Designing a minibinder against tetratricopeptide repeat protein 32

Oily side chains and long, positively charged ones lie close together on this site of tetratricopeptide repeat protein 32 from oysters (Ostreidae). A binder had to cover the first kind without stranding the charges of the second. All structures and binding outcomes here were computed, and none was measured.

Target sequence: MNLFIILGNRERSEKLALAFNNRGFLKYKAVDFDGAITDYTESLKLNTSSCITYYNRGTVLYRLSKFDDAIMDMKKALSLDPSFEPAQTGLRCAQQDRENKLKRGW

Starting binder, 76 residues: GEEAEREYIERLEALSKLTKRLYKEFNRVMKEADGSDDDEEAIRLFKKALRITTMIIRVILRQEEVSRRLEEVRRR

Backbone model:
């Protein structure tokens, strides 16, 4: 297998990952949260190191009150880019809301 | 043969140009939606952007299929 073929496949995977992330975001804006998560997950299968895509999926999970899953994605985004302020805020919000839910106990 | 190989290469180039054009159109539509102060028009533009991203995904998957066929021809 030559280097040109390997590089071409990588470029296509990156473009496909970007397309899935963009479609996921649009589904999120259309309030199709399950569809958004599916597309973000497909994007992450193709590009496992996208800080923005982890943050995007974490945001949808937070909106669904899946706080443990949201925290996991926000932490992954921060492990890839510690200075990404939207993920810092998202992590803080998800942790706070998880704690508030536990304190209510109802 | 070599004619089949050239045809597949030309198809890949055409699909690559289409993907690039679709991303340019997607960015243009998203910028217009961001600047819209009419909610119904913004929703319409987001739906258009959704169709464009769906087309981009289809085109890239087609590129992968054509690339696989090109590899098969080159192995013969």
């Amino acid at each position: 297998m030559n280097l040109f073929i390997i590089l071409g496949n990588r470029e296509r995977s990156e473009k496909l990952a970007l397309a899935f992330n963009n479609r996921g975001f649009l589904k999120y804006k259309a309030v199709d949260f399950d569809g958004a998560i599916t597309d973000y997950t497909e994007s992450l299968k193709l590009n496992t190191s996208s800080c923005i895509t982890y943050y995007n999926r974490g945001t949808v999970l937070y909106r669904l009150s899946k706080f443990d899953d949201a925290i996991m994605d926000m932490k992954k985004a921060l492990s890839l880019d510690p200075s990404f302020e939207p993920a810092q805020t998202g992590l803080r919000c998800a942790q706070q809301d998880r704690e508030n839910k536990l304190k209510r106990g109802w | 043969g070599e004619e089949a190989e050239r045809e597949y290469i030309e198809r890949l180039e055409a699909l690559s140009k289409l993907t690039k054009r679709l991303y340019k159109e997607f960015n243009r539509v998203m910028k217009e939606a961001d600047g819209s102060d009419d909610d119904e028009e913004a929703i319409r533009l987001f739906k258009k952007a959704l169709r464009i991203t769906t087309m981009i995904i289809r085109v890239i998957l087609r590129q992968e299929e054509v690339s696989r066929r090109l590899e098969e021809v080159r192995r013969r």

The starting binder could not be placed reliably on the target. Each mutant was built from the best design so far and compared with it.

After Ala14Glu and Arg62Glu, the binder showed about the same predicted affinity as the start. Neither glutamate, one on each binder helix, found a lasting partner on the target, and both were dropped.

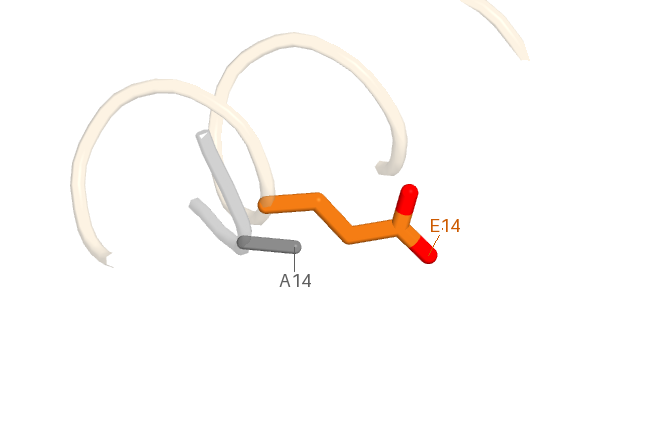
Ala14Glu, with no target residue near enough to draw; close-ups show old side chains in gray, new ones in orange and target residues in blue. Throughout, dashed lines are the polar contacts of just the one model drawn; the description keeps to bonds found in a majority of the models.

Ser16Thr, compared with the start, was modelled as roughly equivalent. The added methyl group on the first helix left the binder's placement uncertain, and the mutation was set aside.

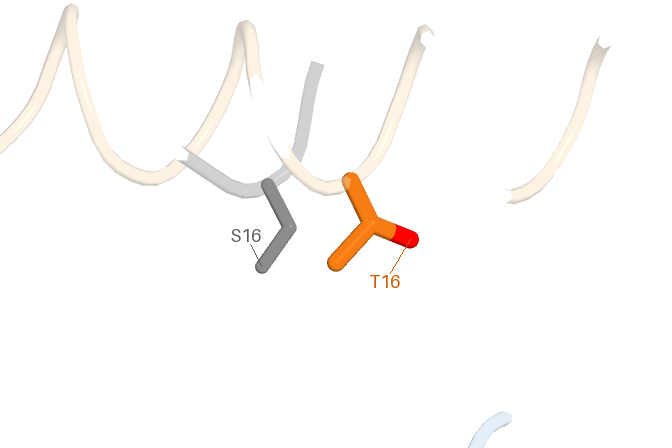
Ser16Thr, with no target residue within drawing range.

What Tyr23Phe produced was much tighter predicted binding. The binder now had a defined position, with this first-helix ring against target Lys15 and Leu18. Removing the hydroxyl probably spared the cost of burying a polar group against those carbon-rich side chains. This became the best design so far.

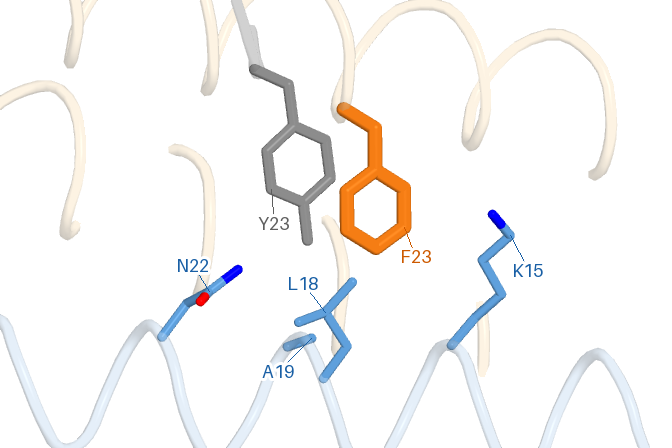
Tyr23Phe with target Lys15, Leu18, Ala19 and Asn22.

Ser16Thr and Ile60Leu together were expected to strengthen the complex. Thr16 kept serine's hydrogen bond to the target's Leu7 backbone, lost the one to Ile5, and extended its packing from Ile5 to Ile6 and Leu7. On the second helix, Leu60 still met target Lys15 and Leu16 but left Arg12, while binder Thr53 gained a hydrogen bond to the target's Ala19 backbone. The fit may have been snugger, though neither mutation could be credited alone. Both were carried forward.

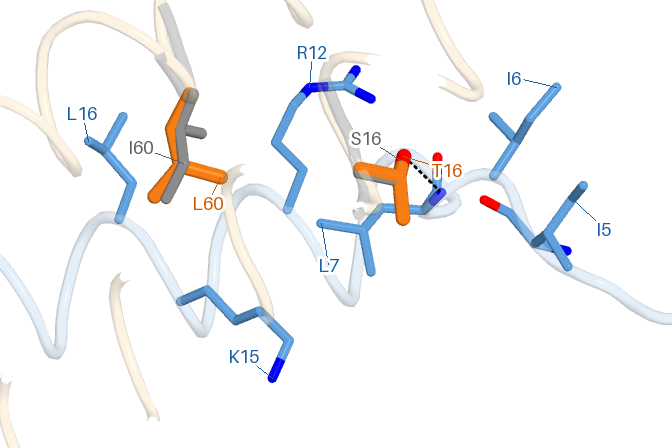
Ile60Leu and Ser16Thr with target Ile5, Ile6, Leu7, Arg12, Lys15 and Leu16.

As for Glu13Trp and Gln63Trp, the binder ended up binding far worse in the model. Trp13 kept target Ile5 but lost Ile6, and Trp63 pressed against target Leu7 and Arg12, which glutamine had only grazed. Binder Glu64 gained a salt bridge to Arg12, but Thr53 lost its hydrogen bond. The bulky rings may have shifted the binder, and both were discarded.

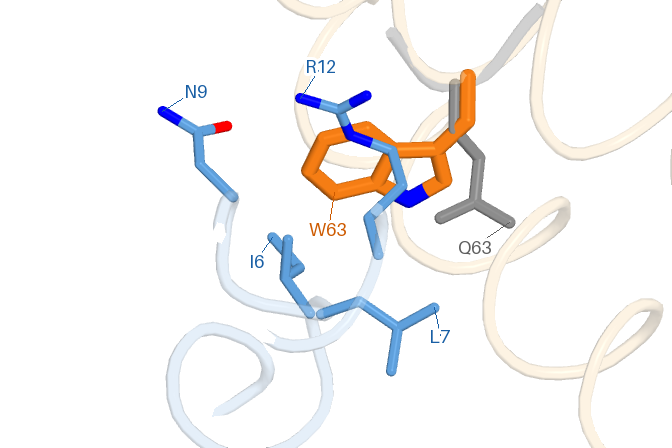
Gln63Trp with target Ile6, Leu7, Asn9 and Arg12.

For Met30Val with Glu64Pro, the prediction was greatly weakened binding. The shorter valine no longer reached target Leu26, which binder Ala49 also left, and the Thr53 hydrogen bond disappeared. Pro64 still touched target Arg12 and new contacts formed nearby, but proline lacks the backbone NH that holds a helix together and may have distorted it. Neither was kept.

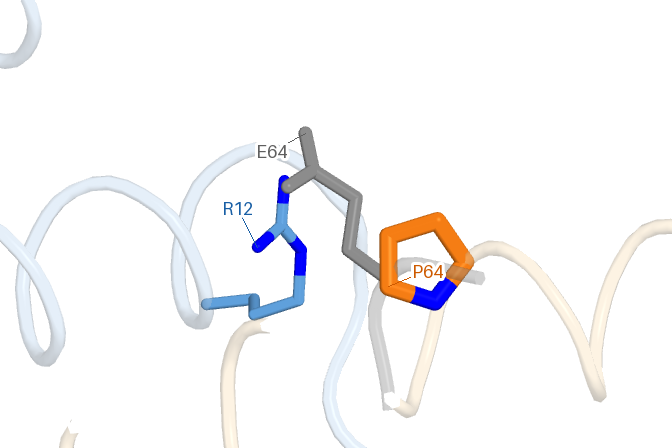
Glu64Pro with target Arg12.

After Thr54Asp, predicted affinity stayed about level. A hydrogen bond to target Arg23 became a salt bridge, whose benefit may have been offset by stripping water from the charges. Threonine stayed.

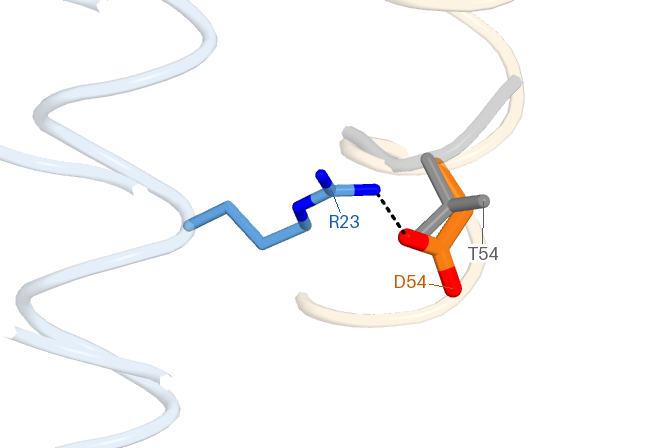
Thr54Asp with target Arg23.

Leu50Trp with Ile57Leu was computed to be far weaker than the best design so far, and had no dependable placement. Leu50 had rested on target Arg23 and Leu26, and Ile57 on Leu16, Ala19, Phe20 and Arg23. Either the extra bulk or the altered branching could have spoiled this central fit, and both were dropped.

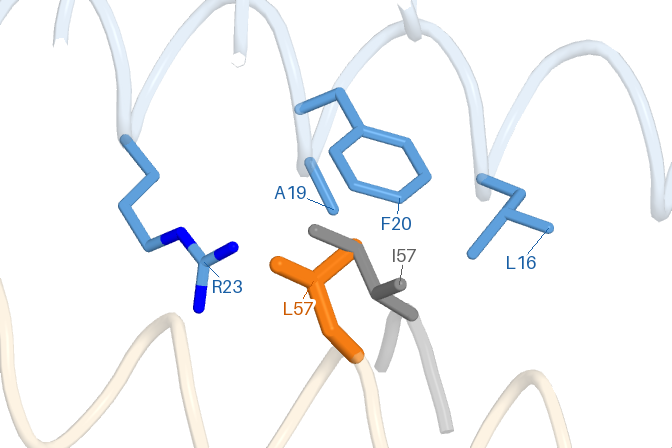
Ile57Leu with target Leu16, Ala19, Phe20 and Arg23.

What Leu12His and Glu64Lys produced was much weaker predicted binding. His12 traded nonpolar contact with target Ile6 for a hydrogen bond to target Arg12, which Lys64 only brushed, perhaps because like charges repel. Binder Glu13 also left Ile6, and Thr53 lost its hydrogen bond. The pair was discarded.

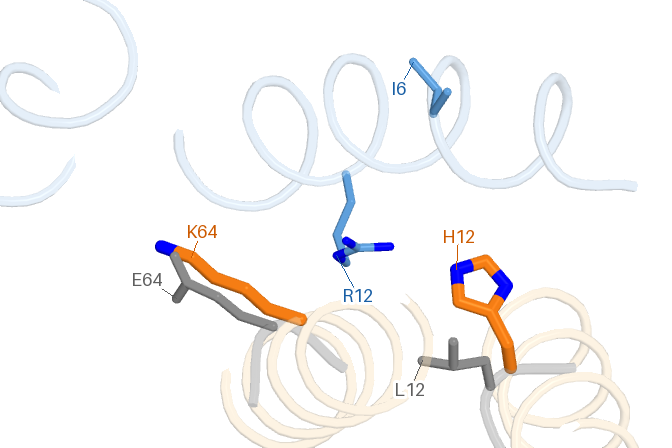
Leu12His and Glu64Lys with target Ile6 and Arg12.

Gln63Ile was expected to leave the complex about as stable as before. Isoleucine lay against target Arg12, but binder Thr54 lost its hydrogen bond to Arg23. The two effects may have cancelled, and glutamine stayed.

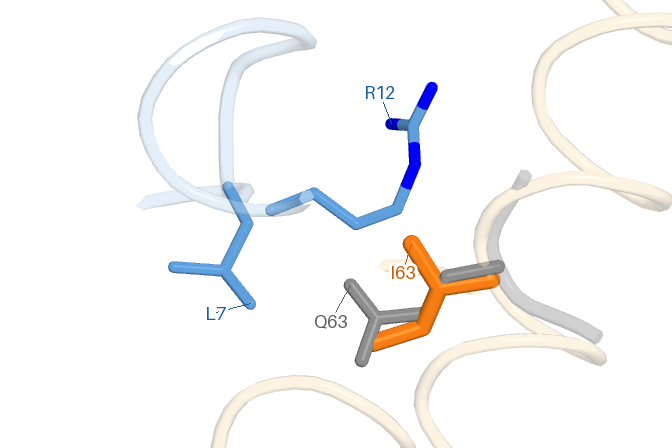
Gln63Ile with target Leu7 and Arg12.

As for Gln63His and Glu72Ala, the binder ended up with better predicted binding. Where glutamine had made glancing contact, histidine lay against target Leu7 and Arg12 and hydrogen-bonded to the arginine. Binder Thr19 also reached Leu7, and Ile56 reached Ala19. A compact, polar ring plausibly suited this mixed patch. Position 72 had no lasting target contact either way, but the mutations were not tested separately. Both were carried forward.

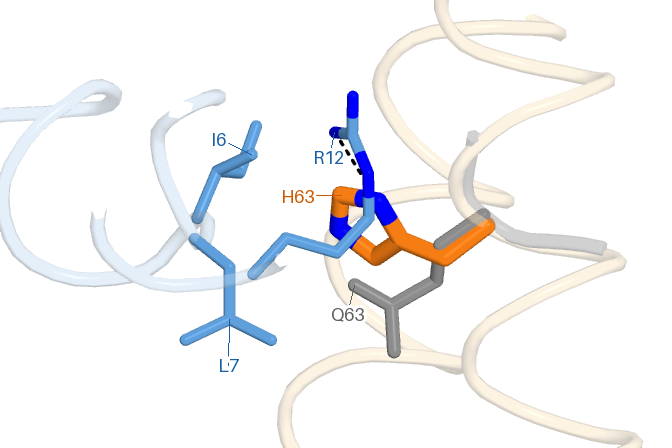
Gln63His with target Ile6, Leu7 and Arg12.

For Ile9Tyr, the prediction was essentially unchanged binding. Isoleucine had skimmed target Ile6, whereas tyrosine covered Phe4 and Ile6. Binder Glu10 and Glu13 also reached Phe4, but Glu13 exchanged its packing against Ile5 and Ile6 for a hydrogen bond to the Ile5 backbone. This looked like an even trade and was not kept.

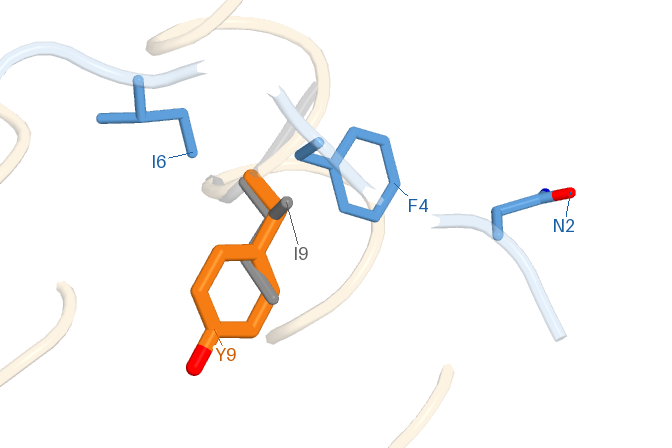
Ile9Tyr with target Asn2, Phe4 and Ile6.

After Phe23Ala and Leu50Phe, the binder showed a loss in predicted affinity. Alanine could not reach target Lys15 and Leu18, and binder Thr19 and Phe26 lost contact with Leu7 and Leu26, respectively. Phe50 added target Lys27 to leucine's partners, apparently without making up for those losses. Both were dropped.

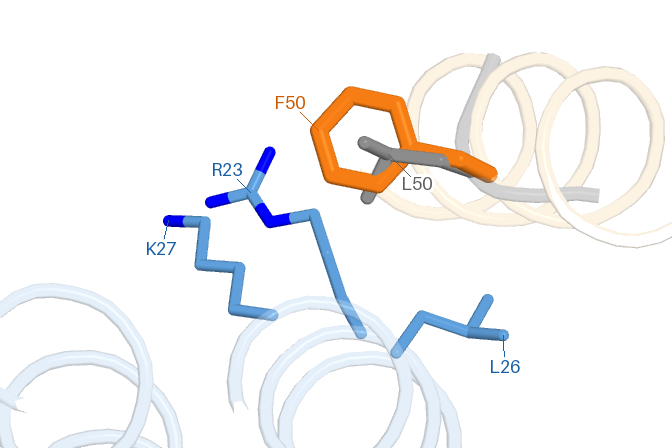
Leu50Phe with target Arg23, Leu26 and Lys27.

Glu13Asp with Leu60Phe was modelled as far weaker than the best design so far, with no settled position. Aspartate may have been too short to reach target Ile5 and Ile6, or phenylalanine too large for leucine's place against Lys15 and Leu16. Neither was retained.

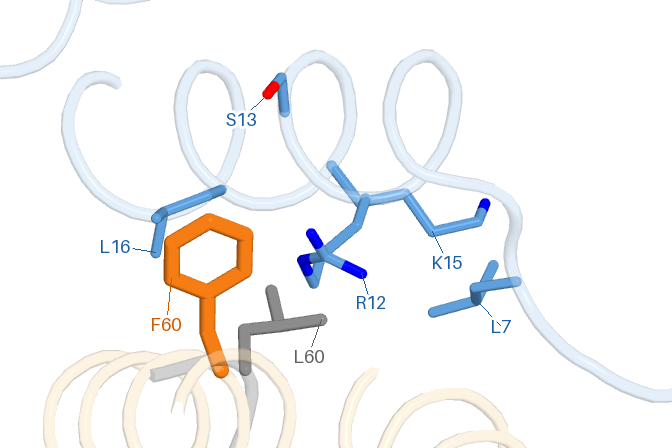
Leu60Phe, overlaid on the earlier design's pose, with target Leu7, Arg12, Lys15 and Leu16.

What Leu12Phe and Leu60Arg produced was much weaker predicted binding and an uncertain placement. The leucines had covered target Ile6 and the Lys15 and Leu16 pair, respectively. Arginine would have brought positive charge near target Arg12 and Lys15, though the larger Phe12 may also have interfered. Both leucines stayed.

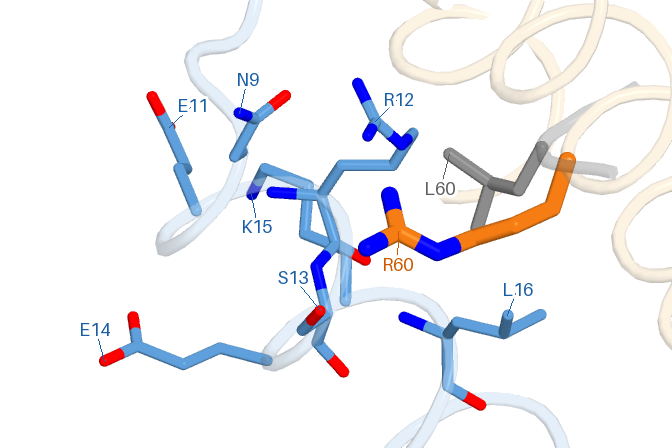
Leu60Arg, overlaid on the earlier design's pose, with target Arg12, Lys15 and Leu16.

Phe26Tyr and Phe46Leu were expected to leave binding much as it was. Tyr26 kept target Asn22 but lost Leu26, Leu46 had only a slight hold on target Leu26 and Lys29, and Thr53 lost its hydrogen bond. The contacts did not explain why this cost so little. The pair was not adopted.

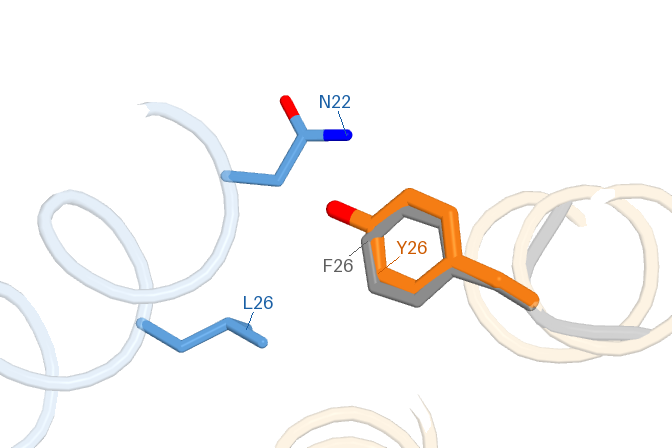
Phe26Tyr with target Asn22 and Leu26.

As for Glu13Leu and Thr53Phe, the binder ended up far worse in predicted binding and could not be placed reliably. Thr53 had fitted against target Arg23 and hydrogen-bonded to the Ala19 backbone. Phenylalanine lacked that hydroxyl and probably needed more room, although replacing Glu13 beside target Ile5 and Ile6 may have contributed. Both were discarded.

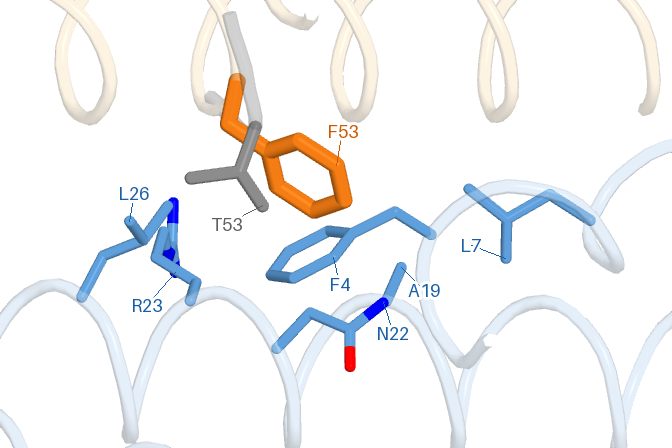
Thr53Phe with target Ala19, Asn22, Arg23 and Leu26.

The best design overall carried Ser16Thr, Tyr23Phe, Ile60Leu, Gln63His and Glu72Ala. It had a confidently modelled interface and was predicted to bind far better than the start.

Final binder: GEEAEREYIERLEALTKLTKRLFKEFNRVMKEADGSDDDEEAIRLFKKALRITTMIIRVLLRHEEVSRRLEAVRRR

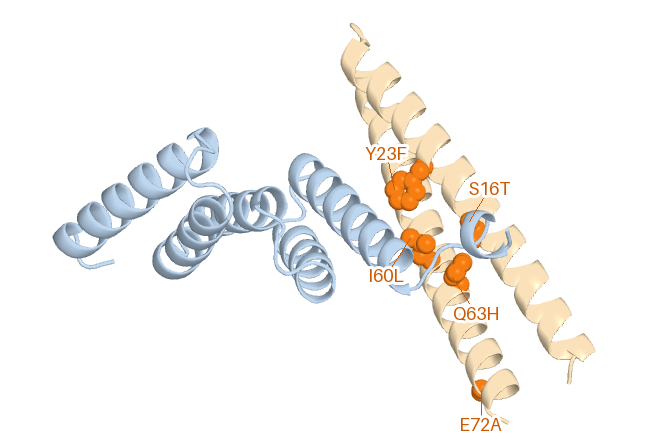
The final complex, with the target in pale blue, the binder in pale orange and side chains that differ from the start as orange spheres.

The predictions favored close-fitting nonpolar side chains on both binder helices: Phe23 against target Lys15 and Leu18, Leu60 against Lys15 and Leu16, and Ile57 across Leu16, Ala19, Phe20 and Arg23. Binder Leu12 and the carbon chain of Glu13 covered target Ile6, while Met30 and Leu50 covered Leu26. Compact polar residues supplied the hydrogen bonds: Thr16 to the target's Leu7 backbone, Thr53 to its Ala19 backbone, Thr54 to Arg23 and His63 to Arg12.

The clearest preference was for phenylalanine over tyrosine at binder position 23. The warnings were less certain because they came from paired mutations, but the predictions disfavored large rings at binder positions 50, 53 and 60, tryptophans at 13 and 63, shorter side chains at 23 and 30, proline in the second helix, and positive charge near target Arg12 and Lys15.